# Reading a minibinder interface on a PPOX class F420-dependent oxidoreductase

A phenylalanine in one of the target's loops is the landmark of this site, with side chains from every helix of the starting binder gathered around it. The target is a PPOX class F420-dependent oxidoreductase from Actinomycetota, possibly one domain of the full protein, and the binder is a 64-residue miniprotein. All structures and effects on binding here are computed estimates, and none has been tested in an experiment.

Target sequence: MAISDDARTLLEQPLFASLATIGPDGHPQVTVVWLHVEGDHVVFNTAEGRAKHRNMAADPRVTILLLDPANGYRYAELRGTVAMTTEGGDAGIDALAQKYLGTDYPFQRDGEVRVQCLMSIDSEHWMG

Starting binder sequence: GEIYTYDEIVEAVAKEYGSKAKKSIRILLKPFVEMTRGPGVKAEETLFSEKDYKSFMKFIEDSP

A model of the two together, with the target as the first chain:
Amino acid sequence: MAISDDARTLLEQPLFASLATIGPDGHPQVTVVWLHVEGDHVVFNTAEGRAKHRNMAADPRVTILLLDPANGYRYAELRGTVAMTTEGGDAGIDALAQKYLGTDYPFQRDGEVRVQCLMSIDSEHWMG
Amino acid sequence: GEIYTYDEIVEAVAKEYGSKAKKSIRILLKPFVEMTRGPGVKAEETLFSEKDYKSFMKFIEDSP
Repeated sequence: MAISDDARTLLEQPLFASLATIGPDGHPQVTVVWLHVEGDHVVFNTAEGRAKHRNMAADPRVTILLLDPANGYRYAELRGTVAMTTEGGDAGIDALAQKYLGTDYPFQRDGEVRVQCLMSIDSEHWMG
Repeated sequence: GEIYTYDEIVEAVAKEYGSKAKKSIRILLKPFVEMTRGPGVKAEETLFSEKDYKSFMKFIEDSP
């Protein structure tokens, strides 16, 4: 589905968003990610070997919480599914770092494989 | 345990990633401090424990 104008306005900011993935035995794992938008996809990046990477490989359903940093009662839950690729993974984390840090990503470790994550949105729910 | 000022924690973390990362470390300390200590708390005026250092290192590694 299309991303709403309100959600796009939040996603334009360098938000530290909460990503929920489905872990082993269905227990959710929540971590922080950087986001941007490409068309109707929410885009983030991870690395091979992270728990969220393994979780999304096993079950691609994810939920993202977008919390307005200026108002803790204004937030949206985005639900969807993730397609992952290593192609363009380094370029993807650099693009996110330019948005959040103003530089290319300076924290990549030797041998780390970055994974580009494209989330298709199934639902959007606002609180407040 | 060891206590770091703002500049000291930047230097300590930069040992792991190189001096080129210092600007990015300063940028990331702001949301880290607001998340762990509360909104409006200034990282530049904060003292950090060894536990804070380890937590910040994990924050960098897990985000993104």

That phenylalanine is target F107. Binder helix 2 lies across it and target L101 and F16, while the binder's C-terminal end reaches toward target V32, W34, R50 and Y105. Each round mutates the current lead, which at first is the starting design.

## Round 1: A21L and F59Y

Grafting A21L and F59Y onto the current lead is predicted to loosen its grip on the target. In the lead, binder A21 in helix 2 sits against target P106 and F107, and binder F59 in helix 3 meets target F16. The variant has no reliable bound model. Both mutations add bulk at existing contacts, so crowding is plausible, though neither can be singled out. The lead stays.

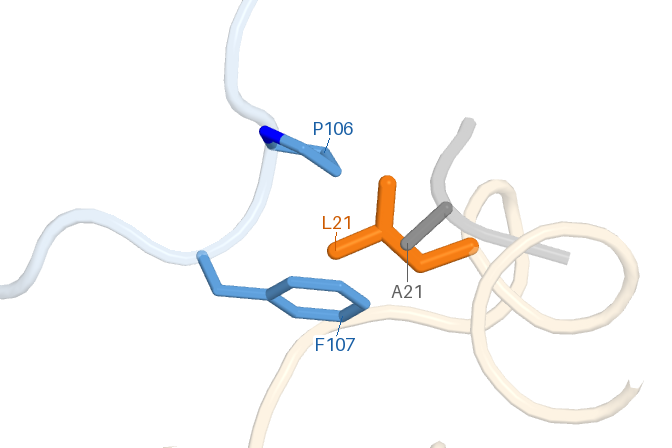
Binder A21L beside target P106 and F107, with the old side chain in gray, the new one in orange and target residues in blue. These views use one predicted model apiece and draw its polar contacts as dashes; the text goes by what most predictions agree on, which may be fewer bonds.

## Round 2: P31D

P31D yields a binder expected to hold the target less firmly than the current lead. Binder P31, in helix 2, rests its nonpolar ring on target F16, and with aspartate there the complex cannot be modeled with confidence. A short, negatively charged side chain is probably a poor partner for an aromatic face. Proline stays.

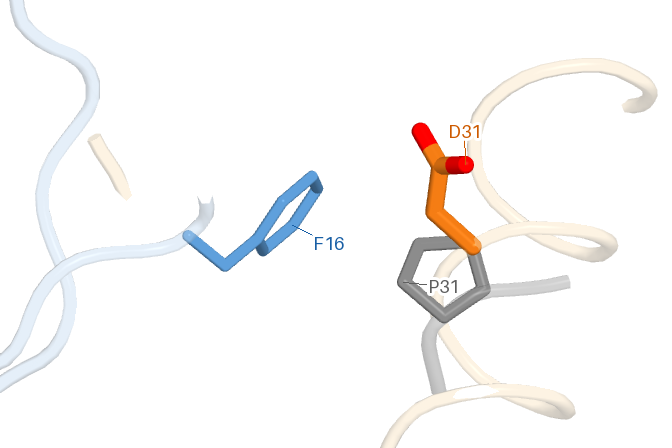
Binder P31D next to target F16.

## Round 3: P31R

The P31R variant should bind about as well as the current lead. Arginine keeps the contact that proline makes with target F16. Its long aliphatic stem may supply the nonpolar surface while holding the charge farther out, which aspartate cannot do. The proline ring therefore seems dispensable, but the mutation brings no gain and is not kept.

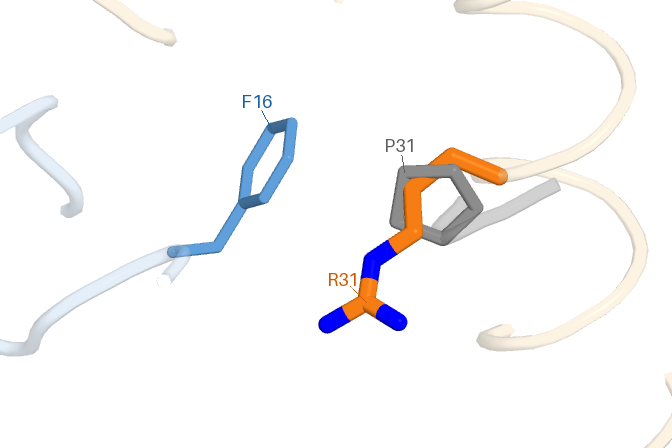
Binder P31R next to target F16.

## Round 4: Y17I and S24Q

Y17I with S24Q is probably much looser than the current lead, going by the prediction. Binder Y17 in helix 1 leans on target F107, while binder S24 in helix 2 fits against target L101 and F107 and hydrogen-bonds to T103. No dependable placement emerges for the variant. Losing the aromatic ring, forcing a longer side chain into the serine's space, or both could be responsible. Neither is retained.

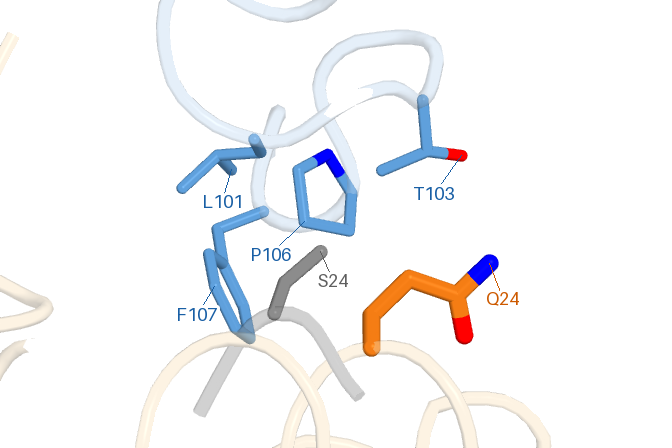
Binder S24Q among target L101, T103, P106 and F107.

## Round 5: L28V and F59K

The modeled effect of L28V and F59K is reduced engagement relative to the current lead. Binder L28 in helix 2 spans target F16, L101 and F107, and binder F59 also covers F16. The variant's position on the target is uncertain. Valine has less reach and lysine replaces a ring with a charge, so either may leave this hydrophobic patch poorly covered. The lead is unchanged.

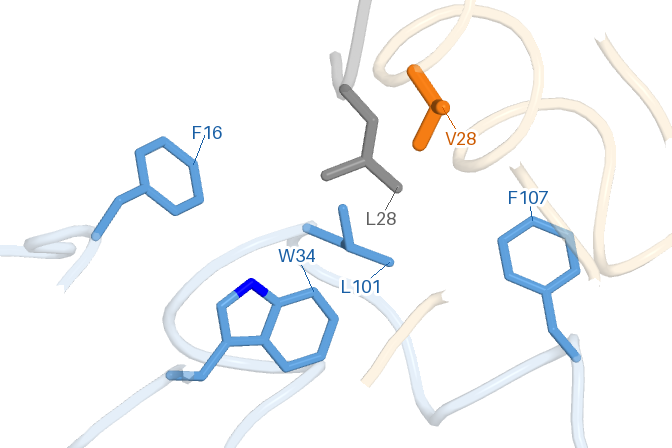
Binder L28V with target F16, W34, L101 and F107.

## Round 6: I25A and F59E

Introducing I25A and F59E is predicted to weaken the current lead's hold. Binder I25 in helix 2 touches target F107, and binder F59 touches target F16, but the variant gives no trustworthy pose in which to follow those contacts. Each mutation strips nonpolar surface from beside a target phenylalanine, a likely cost that cannot be divided between them. Both are dropped.

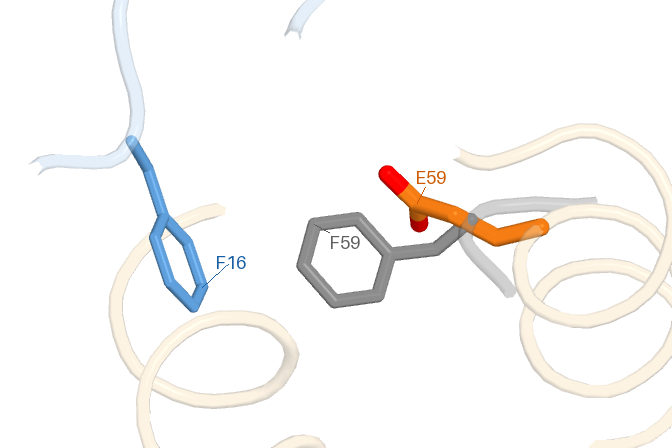
Binder F59E beside target F16.

## Round 7: P64S

P64S yields a binder predicted to grip the target far more firmly than the current lead. The binder's terminal proline contacts target W34, I93 and Y105, and its backbone hydrogen-bonds to R50. Serine gives up I93 but keeps the rest, adding a hydrogen bond to target Y105 and a backbone hydrogen bond to target R114. Farther away, binder Y17 now touches and hydrogen-bonds to target R109, and binder L28 reaches target W34.

A small polar residue without proline's backbone constraint appears to let the terminus settle among these hydrogen-bonding partners. The P64S variant becomes the current lead.

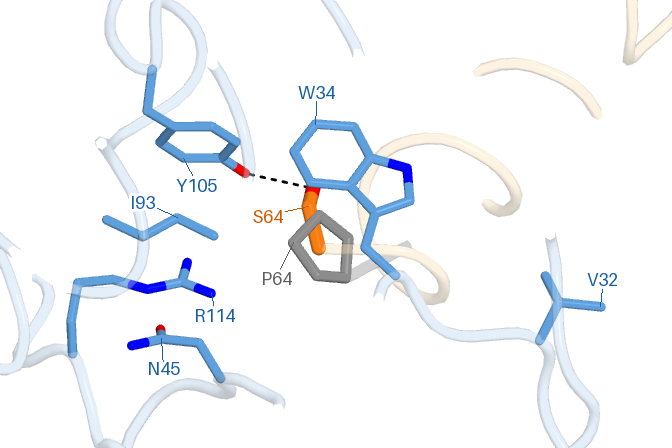
Binder P64S amid target V32, W34, N45, I93, Y105 and R114.

## Round 8: P31S and D62Y

The P31S and D62Y variant should bind far less tightly than the current lead. Binder S31 still touches target F16, which binder M35 now reaches too. In helix 3, binder D62 lies against target T31, whereas tyrosine contacts target R50 instead and keeps the backbone hydrogen bond to target K52. Binder F59 loses target V32, and binder S63 loses target W34. These neighboring losses suggest that the large ring disturbs the end of the helix, although P31S may contribute. Neither goes forward.

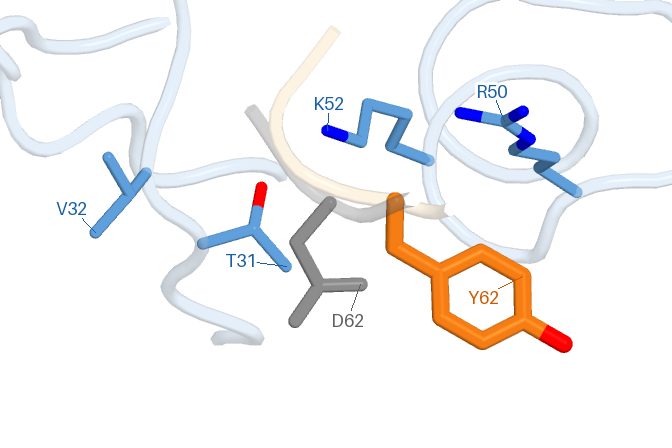
Binder D62Y near target T31, V32, R50 and K52.

## Round 9: I27V and L28I

I27V with L28I comes out in the prediction as looser than the current lead. At binder position 27 in helix 2, valine preserves isoleucine's contact with target L101. Binder L28 engages target F16, W34, L101 and F107, but isoleucine only grazes the first three and misses F107. Binder S24 regains a hydrogen bond to target T103, while binder S63 loses its packing with target W34 and binder S64 its backbone bond to target R50.

Branching close to the backbone seems to deny position 28 the reach of leucine, though I27V is not tested separately. The lead stands.

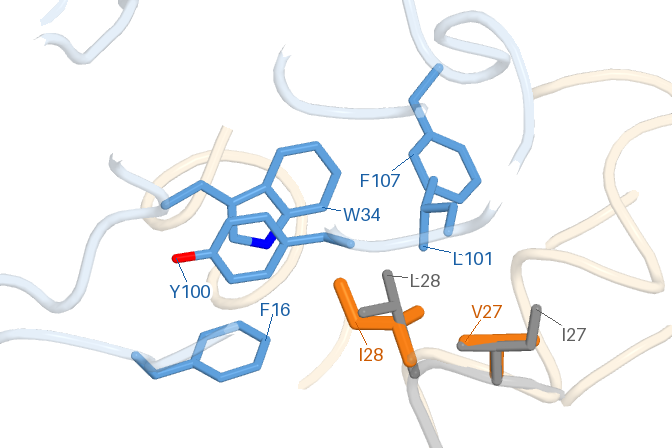
Binder L28I and I27V with target F16, W34, Y100, L101 and F107.

## Round 10: G40A and S49T

The computed effect of G40A and S49T is improved engagement relative to the current lead. Both positions lie in binder loops and make no persistent contact with the target before or after mutation, so the contacts do not explain the gain. A steadier binder fold is one possibility. Both mutations are carried into the new lead.

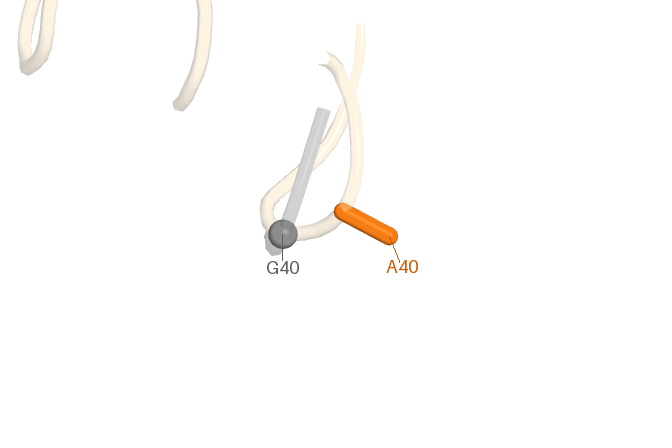
Binder G40A, with no target residue close enough to be drawn.

## Round 11: S63G and S64E

Grafting S63G and S64E onto the current lead is expected to loosen its grip greatly. Binder S63, at the end of helix 3, touches target F16 and V32 and forms backbone-to-backbone hydrogen bonds with V32 and W34. Binder S64 contacts target W34 and hydrogen-bonds to target Y105, R50 and R114. The variant finds no convincing bound arrangement. Glycine may make this segment too flexible, and glutamate may be too large for the terminal site despite the nearby arginines. Both are set aside.

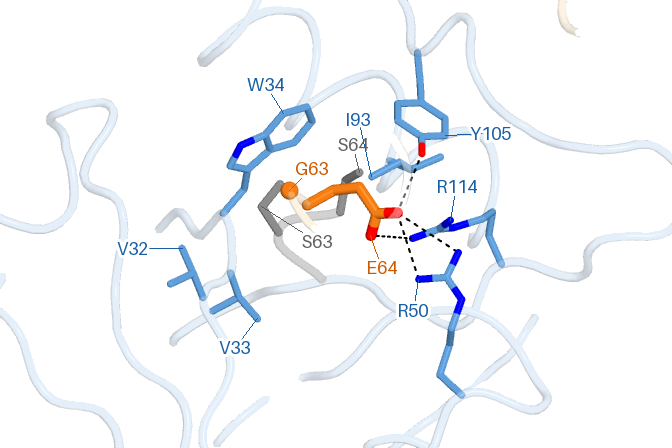
Binder S64E and S63G with target V32, V33, W34, R50, I93, Y105 and R114.

## Round 12: Y17E and S24I

Y17E and S24I yield a binder predicted to hold the target much less firmly than the current lead. Binder Y17 lies against target F107 and R109 and hydrogen-bonds to the arginine, while binder S24 nestles against target L101 and F107. The mutated complex is too uncertain to read. As in round 4, an aromatic ring disappears and position 24 grows, so the two explanations remain entangled. The lead is kept.

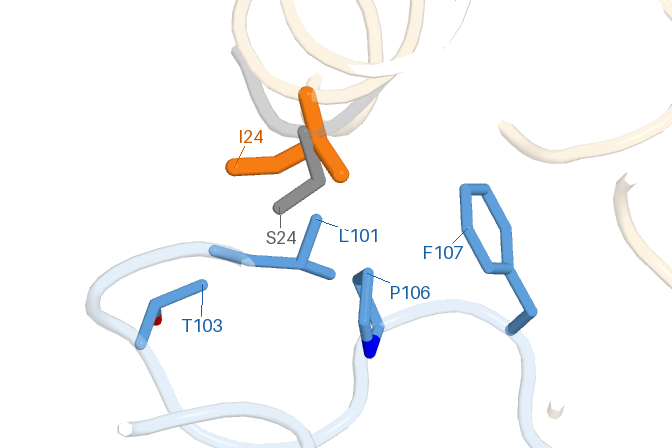
Binder S24I among target L101, T103, P106 and F107.

## Round 13: Y17F and S63V

The Y17F and S63V variant should bind more tightly than the current lead. Binder F17 keeps tyrosine's packing with target F107 and R109 without the hydrogen bond, suggesting that the ring matters more than the hydroxyl. Binder V63 retains target F16 and V32 and adds packing with W34. Its backbone pairing with W34 survives, but that with V32 goes, as does binder L28's contact with target F16.

Valine's compact nonpolar shape plausibly suits this hydrophobic spot, although the gain belongs to the pair. Both mutations enter the lead.

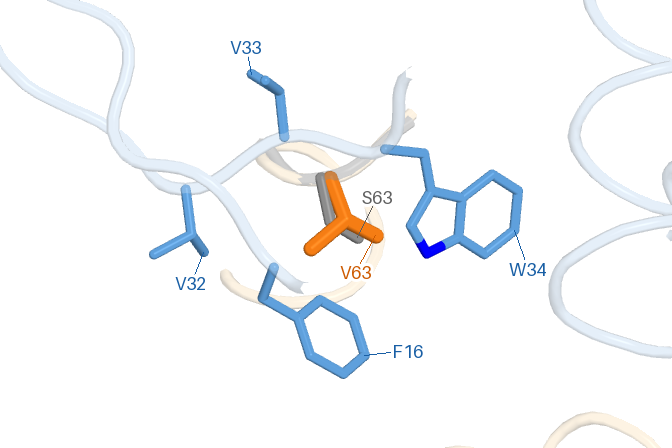
Binder S63V against target F16, V32, V33 and W34.

## Round 14: L28Y and I60L

L28Y with I60L is probably far looser than the current lead, according to the modeling. Binder L28 sits among target W34, L101 and F107, and binder I60 in helix 3 also meets F107. The variant cannot be placed reliably. Tyrosine may overfill the leucine's space, and the altered branching at position 60 could also disturb the fit. Neither is adopted.

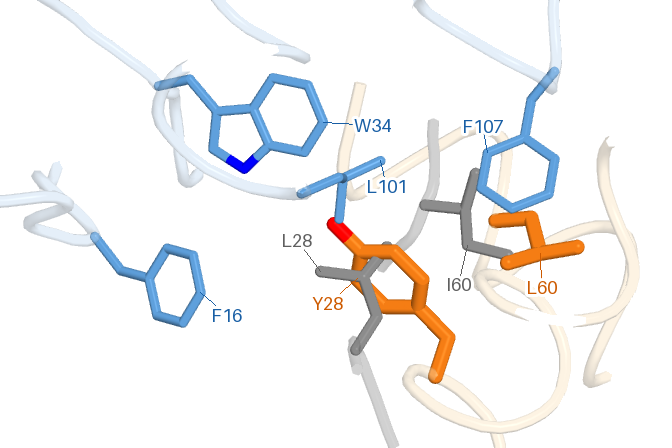
Binder L28Y and I60L with target F16, W34, L101 and F107.

## Round 15: I25E and L28I

The predicted effect of I25E and L28I is sharply reduced engagement relative to the current lead. Binder E25 still touches target F107, but now brings a charge beside the ring. Binder I28 keeps target L101 and F107 and loses W34. Binder S24 also loses L101 and F107, and binder P31 loses target F16. Helix 2 appears to sit less snugly overall, and either mutation could be the cause. The lead remains.

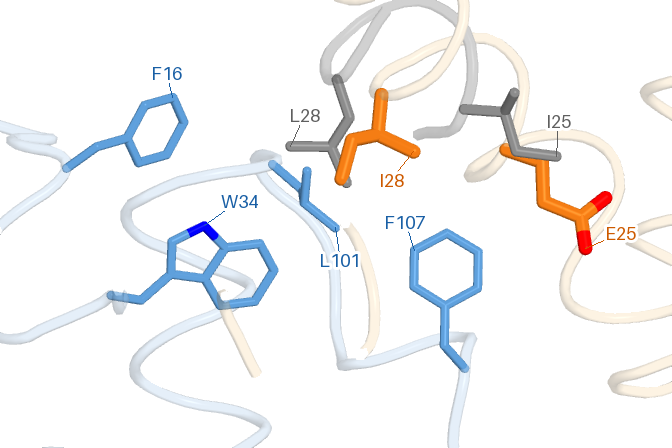
Binder L28I and I25E with target F16, W34, L101 and F107.

## Round 16: S64I

Placing S64I in the current lead is predicted to weaken its grip greatly. Isoleucine still contacts target W34 and Y105, but serine's hydrogen bond to Y105 and backbone bond to target R114 disappear. Binder F59 loses target F16 and V32, and binder E61 loses its packing with target R50 while gaining a salt bridge to target R109. This single mutation supports the inference from P64S that a small hydrogen-bonding residue suits the terminus better than nonpolar bulk. Serine stays.

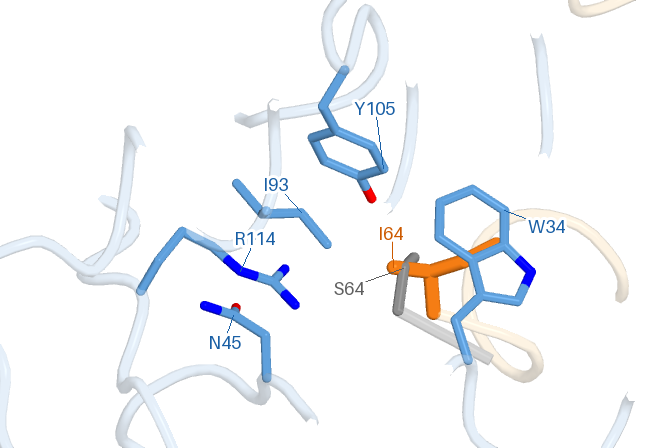
Binder S64I amid target W34, N45, I93, Y105 and R114.

## Round 17: D62A and V63Y

D62A and V63Y yield a binder expected to grip far less firmly than the current lead. Binder D62 contacts target T31 and makes a backbone hydrogen bond to K52, whereas alanine merely brushes target V32. Binder Y63 keeps valine's contacts with target F16, V32 and W34 but loses the backbone pairing with W34.

In helix 2, binder S24 loses target L101 and gains a hydrogen bond to T103, while binder L28 and P31 lose target W34 and F16, respectively. The tyrosine may wedge the partners apart, though removing the aspartate could matter as well. Neither mutation is kept.

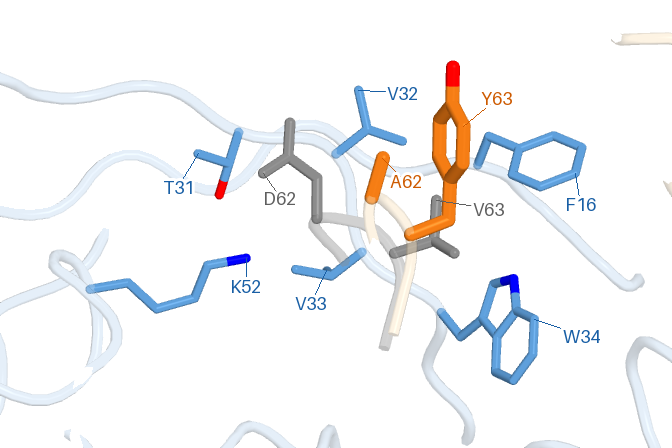
Binder V63Y and D62A with target F16, T31, V32, V33, W34 and K52.

## The resulting design

The best design overall is the lead from round 13, carrying Y17F, G40A, S49T, S63V and P64S. It is predicted to bind far better than the starting design, and its interface is modeled with confidence.

Final binder sequence: GEIYTYDEIVEAVAKEFGSKAKKSIRILLKPFVEMTRGPAVKAEETLFTEKDYKSFMKFIEDVS

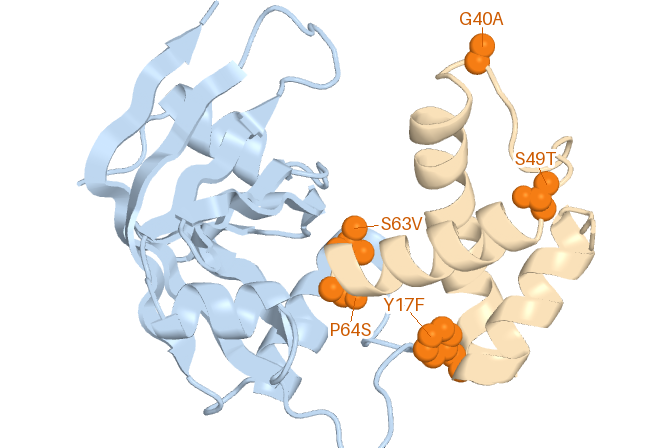
The whole final complex, with the target in pale blue, the binder in pale orange and the side chains that differ from the start as orange spheres.

## What this target wants from a binder

The predictions favor a close, largely nonpolar fit around target F107 and L101. On the binder, that means an aromatic ring at 17, small residues at 21 and 24, aliphatic ones at 25, 27 and 60, and leucine at 28, which also reaches target W34. Binder F59 and P31 cover target F16. Arginine is tolerated at 31, while aspartate is disfavored.

At the C-terminus, the predictions favor compact side chains that preserve backbone hydrogen bonds. Binder D62 bonds to target K52, binder V63 pairs with target W34, and binder S64 bonds to target Y105 and R114. Around the edge, binder E16 and E61 form salt bridges with target R109 and R50, respectively, though neither glutamate is tested by mutation.

The changes to avoid are added bulk at binder positions 21, 24 and 62 to 64, charges at 25 or 59, and any of the tested replacements for L28. Most of these are seen only in paired mutations, so they are provisional. The firmest single-position preference in the predictions is serine over proline or isoleucine at 64.